Client: Which residue stands out at this site?

Consultant: A leucine on one of the target's strands, flanked by lysines and touched by several binder side chains. The target is a DNA-directed RNA polymerase subunit from asterids, possibly just one domain, and the binder is a nanobody. All structures and binding outcomes here are computed, not measured.

Client: These are the sequences, each numbered sequentially rather than by an antibody scheme.

Target: MLQKSITICLLGDFSSKKATKYLVLFSCVTFKPLRGEILDGVVHKILKHGVLLRSGPIENIYLSNQKMSDYKYVPGENPIFMNDKLSKIEKDVVVRFSVIGTKYIKVEREFQAVVSLEGDFLGPVS

Starting nanobody: QVQLVESGGGLVQAGGSLRLSCAASGSLDSIDNIGWYRQAPGKERELVAAIDIGGGLTYYADSVKGRFTISRDNAKNTVYLQMNSLKPEDTAVYYCAARLSYSRPLYWGQGTQVTVSS

Co-folded model of the target and the binder:
Amino acid sequence: MLQKSITICLLGDFSSKKATKYLVLFSCVTFKPLRGEILDGVVHKILKHGVLLRSGPIENIYLSNQKMSDYKYVPGENPIFMNDKLSKIEKDVVVRFSVIGTKYIKVEREFQAVVSLEGDFLGPVS
Amino acid sequence: QVQLVESGGGLVQAGGSLRLSCAASGSLDSIDNIGWYRQAPGKERELVAAIDIGGGLTYYADSVKGRFTISRDNAKNTVYLQMNSLKPEDTAVYYCAARLSYSRPLYWGQGTQVTVSS
């Protein structure tokens, strides 16, 4: 979901006695996924407990193994998740998912989208 | 497109061994992974073992782990299921199946009967 916002910031030289300050006004579009929204994302990391994905400007998307429907972790040098229909979730695969919610991660100073494959027509798409 | 032919089934006593073969033909370079399924009378078909052709990974159901081994002959387009320490509950029709991509339906073989007598 796209949101328009305006950010105002001041620029200054903290070490100068003759400081020049600039007021910079810019308009930007922010991207915040909504609960229930269907998105496509690319898998960039496979963990035993889940998968990390990216979708456009959203770089921190987490899919828990508990929300993967029937996909199960398959360990190895390049691990994957696989279901009983031999469908795979592996690095660089595009996955369609639904957004369950978002949370703020203090350490990374960014939002993490939490997503699910539970529902019709969700899962790997490429 | 892709055709799969299973062989190696038969009657064996409990504790015995069998090796099933799945010979693939057709457009083979598009196969992503191959699995062995089994279906006992009155039960749903279940995945027992799978091999990911591209990644070399193997999967086993808990009920067969340590007893069954899935492998592939690089020189032949054949996937094997070595079944050791067979039990009467392993009695089923065993099917080979191939997946070409996530969006395509599975291609199935016709099945081979495995019967384990007590």

How do they meet?

Consultant: That leucine, target L86, touches binder N33, L47, R99 and L106. Binder D32 and D52 form salt bridges with target K88, while L57 and Y59 cover a hydrophobic patch around target V74, I80 and M82. Each step is compared with the reference, the best design so far.

Client: The first step changes the binder with L57R, Y59K, Y102S and L106V. What happens?

Consultant: The variant is predicted to bind much more weakly, and has no reliable pose. Putting positive charges at CDR2 positions 57 and 59 plausibly suits the hydrophobic patch poorly, though four changes share the result.

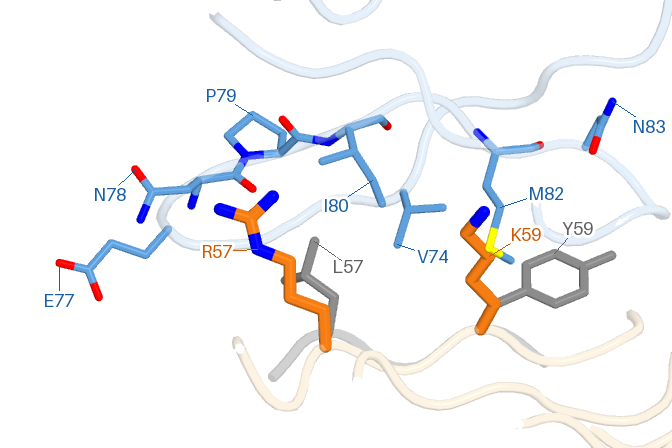
L57R and Y59K overlaid on the earlier pose near target V74, I80 and M82, with old side chains gray, new ones orange and target residues blue. Dashes in these pictures mark polar contacts in a single prediction; the description keeps to bonds found in a majority of the models.

Client: And Y102W alone?

Consultant: It is predicted to bind more weakly. In CDR3, Y102 rests against target S126. The larger tryptophan may fit poorly, but no dependable pose shows why.

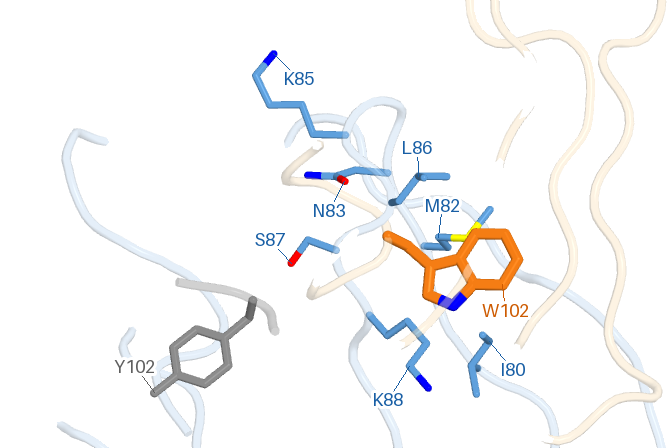
Y102W overlaid on the earlier pose, with target L86, S87 and K88.

Client: What about D52W, L57F, A97L and R99F?

Consultant: Much weaker binding is predicted, with the placement uncertain. The changes remove D52's salt bridge and the side chain of R99 that hydrogen-bonds to the target's K85 backbone. Their added bulk could also crowd the interface.

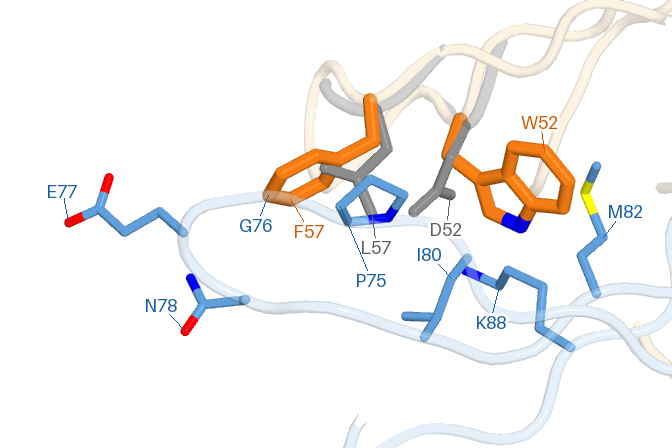
L57F and D52W overlaid on the earlier pose, near target I80, M82 and K88.

Client: Then D52S, T58N, Y59T and R99Y?

Consultant: This set is also predicted to bind much more weakly, without a settled pose. The same two polar contacts are at stake, along with Y59's ring against target M82, so the cause cannot be isolated.

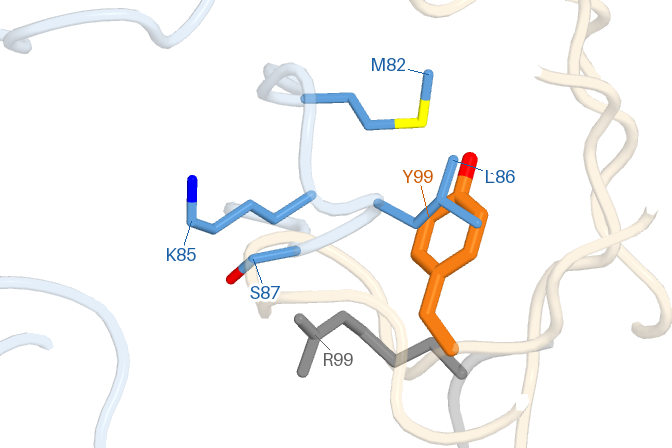
R99Y overlaid on the earlier pose, beside target K85, L86 and S87.

Client: How do D32F and L106Q fare?

Consultant: The pair is predicted to bind far more weakly. Phenylalanine cannot keep CDR1's salt bridge to target K88, and glutamine is more polar than the leucine lying against target K85 and L86. Either could matter; the new contacts are unresolved.

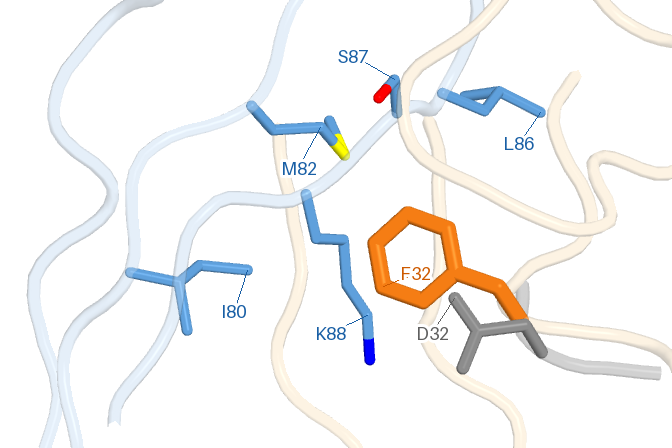
D32F overlaid on the earlier pose, near target L86, S87 and K88.

Client: What follows from G35R, A50G, D52W and Y102W?

Consultant: Predicted binding is much weaker, and no convincing pose emerges. Binder G35 just grazes target L86, so arginine may lack room there, while A50G removes a methyl group that meets target M82.

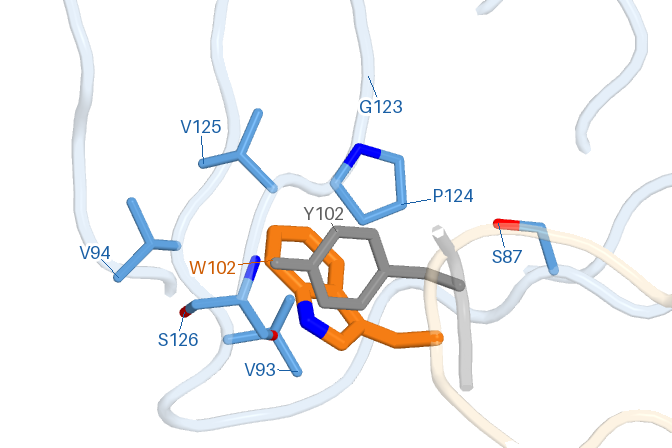
Y102W overlaid on the earlier pose, near target P124, V125 and S126.

Client: T58A by itself?

Consultant: It is predicted to bind about as tightly as the reference, which stays. Both side chains only brush target V74. Binder Y59 gains contact with V74, but it and A50 lose target M82, perhaps an even trade.

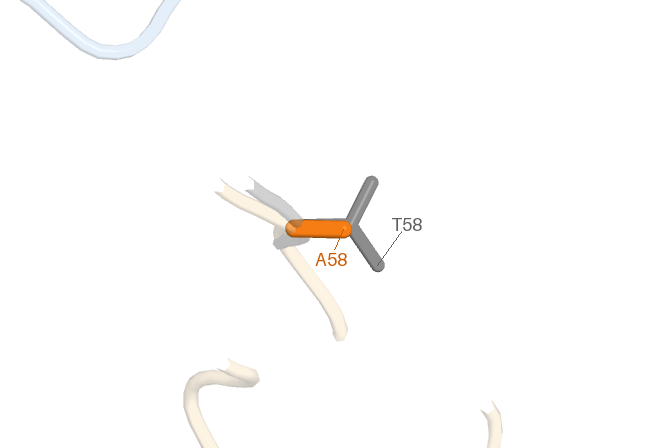
T58A, with no target residue close enough to be drawn.

Client: A50D with Y102T?

Consultant: That variant is predicted to bind much more weakly and cannot be placed reliably. Aspartate puts a charge where alanine meets target M82, which may be costly, but the ring against target S126 disappears too.

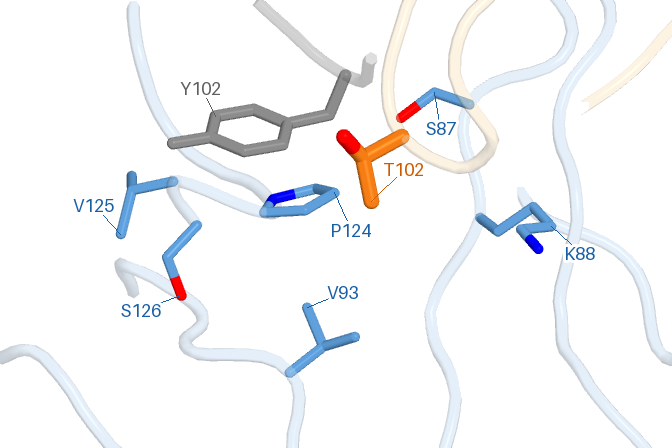
Y102T overlaid on the earlier pose, near target P124, V125 and S126.

Client: And G35V, L57T, A97L and R99S?

Consultant: Far weaker binding is expected, again with no trustworthy pose. Positions 35 and 97 grow beside target L86, while 57 and 99 shrink where they formerly made contacts. Crowding and lost packing are both possible.

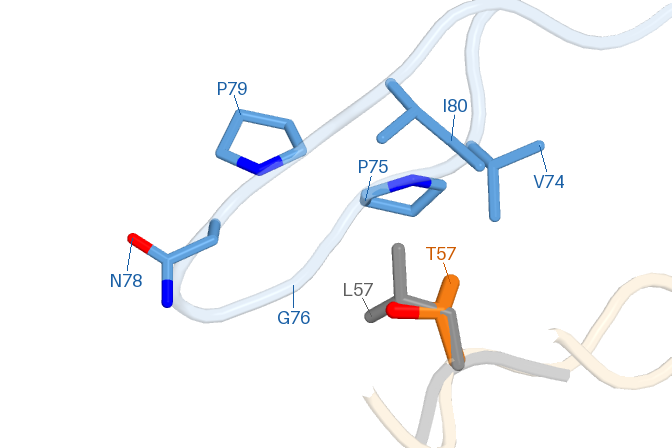
L57T overlaid on the earlier pose, near target V74, P79 and I80.

Client: What does D52V do?

Consultant: It is predicted to bind more tightly and becomes the reference. Aspartate pairs with target K88 but also lies near the negative target E90. Valine instead packs against K88, and binder Y59 gains contact with target V74. Lysine has a long hydrocarbon stem, so covering it while removing a repulsion may outweigh the lost salt bridge, especially as binder D32 still supplies one.

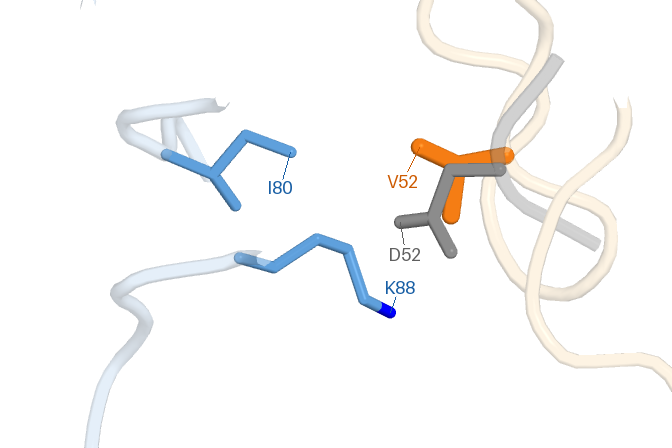
D52V beside target I80 and K88.

Client: On that background, G54S, R99K, S103E and R104H?

Consultant: Together they are predicted to bind more tightly, and all four carry forward. K99 stays against target L86 but gives up arginine's hydrogen bond to the K85 backbone and its contact with S87. H104 loses a hydrogen bond to the target's V125 backbone, E103 just brushes V125, and S54 makes no lasting contact. Binder L47 and L57 also lose target D84 and G76, respectively. These contacts do not explain the gain.

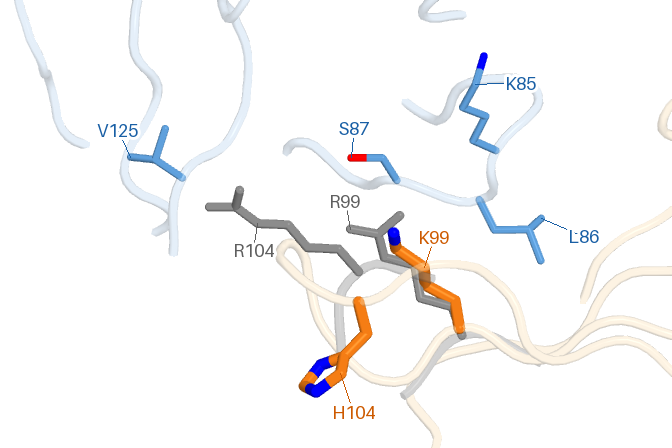
R99K and R104H, with target K85, L86, S87 and V125.

Client: Next, N33V and G55D?

Consultant: Tighter binding is predicted, making this the reference. In CDR1, N33 hydrogen-bonds to the target's L86 backbone; V33 instead packs against L86 and K88. D55 only skims target N78. Binder D32 is no longer close to target E90, while Y102 loses its packing and backbone hydrogen bond with target K88. More nonpolar contact and less repulsion may help, but neither change is tested alone.

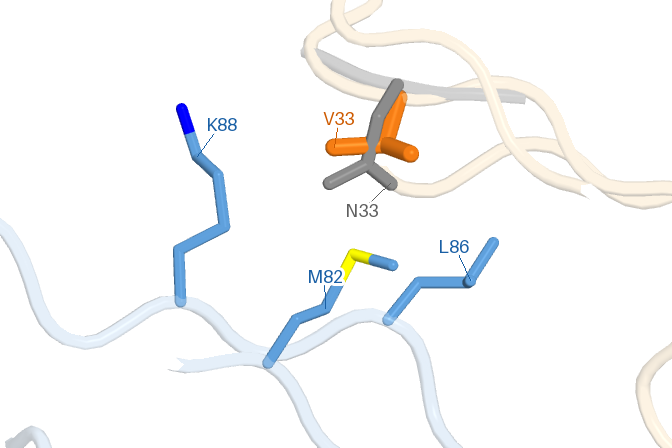
N33V beside target M82, L86 and K88.

Client: S30I with T58A?

Consultant: Predicted binding is essentially unchanged, so neither is kept. Position 30 has no steady target contact with either side chain, and 58 remains at the fringe of target V74.

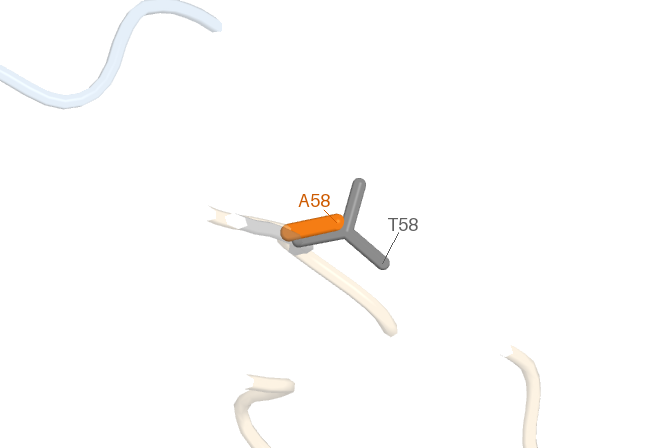
T58A, with no target residue within drawing range.

Client: How about G35A, D55L, L57F and Y59L?

Consultant: They are predicted to bind much more weakly, with no clear pose. In the reference, L57 covers target V74 and I80, and Y59 covers V74 and M82. Both replacements are hydrophobic, so shape may matter, though the changes at 35 and 55 could be responsible.

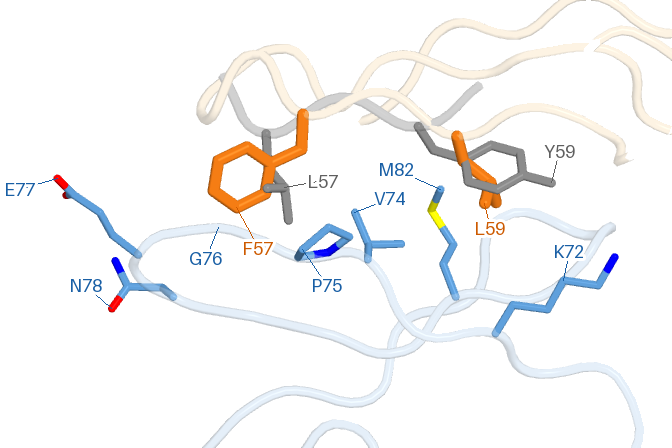
L57F and Y59L, near target V74, N78 and M82.

Client: G35P and L57N?

Consultant: This pair is predicted to bind far more weakly. P35 packs against target L86, while N57 keeps target V74, loses I80 and hydrogen-bonds to the N78 backbone. Binder D62 gains a salt bridge to target K72, and L47 regains target D84. However, binder V33, Y37 and A50 lose their packing on target K88, L86 and M82, respectively, and binder D55 nears target E90. The new contacts apparently cannot offset the disturbed packing and added repulsion.

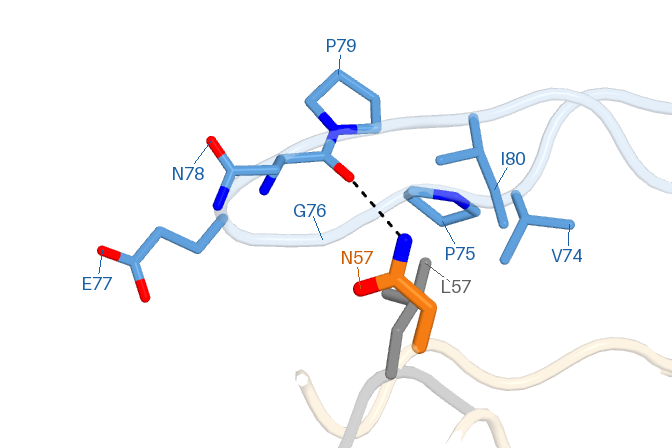
L57N near target V74, N78 and I80.

Client: And T58L with L106F?

Consultant: The prediction is weaker binding. L58 still only grazes target V74, and F106 meets target K85 and L86 as leucine does. Binder L47 regains target D84, but A50 loses target M82, so the extra bulk may shift the fit.

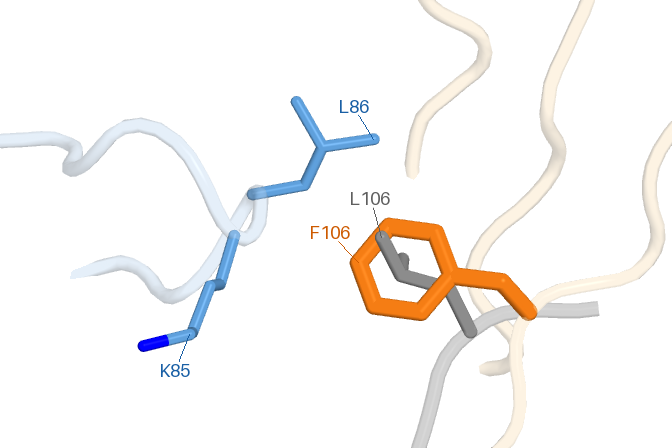
L106F beside target K85 and L86.

Client: Which design is best overall?

Consultant: The one carrying N33V, D52V, G54S, G55D, R99K, S103E and R104H. It is predicted to bind much more tightly than the start, with moderate confidence in the modelled interface.

Final nanobody: QVQLVESGGGLVQAGGSLRLSCAASGSLDSIDVIGWYRQAPGKERELVAAIVISDGLTYYADSVKGRFTISRDNAKNTVYLQMNSLKPEDTAVYYCAAKLSYEHPLYWGQGTQVTVSS

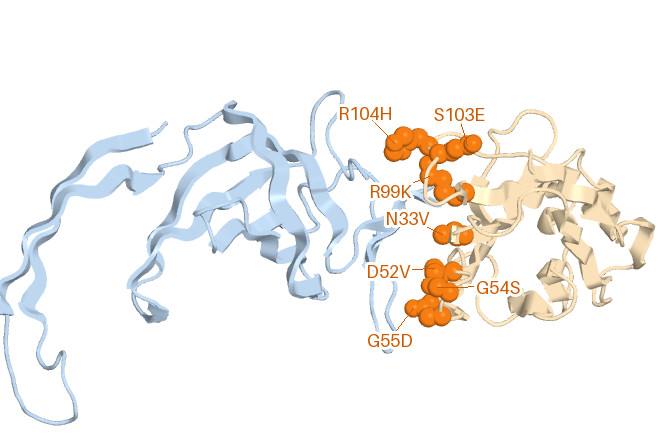
The final complex, with the target pale blue, the binder pale orange and side chains that differ from the start as orange spheres.

Client: So what does this target want from a binder?

Consultant: The predictions favor surrounding target L86 with hydrocarbon from binder V33, Y37, L47, K99 and L106, with framework Y37 also hydrogen-bonding to the target's D84 backbone. At target K88, they favor one salt bridge, from binder D32, plus compact nonpolar side chains at 33 and 52; D52V is the only gain traced to a single change. The target's V74, I80 and M82 patch suits binder A50, L57 and Y59, while binder positions 30 and 58 seem to offer little.

They disfavor tryptophan at binder position 102 and, apparently, acidic side chains near target E90. Charged or polar replacements over the hydrophobic patch, and anything larger than glycine at binder position 35, also look best avoided, though that evidence comes only from combined changes.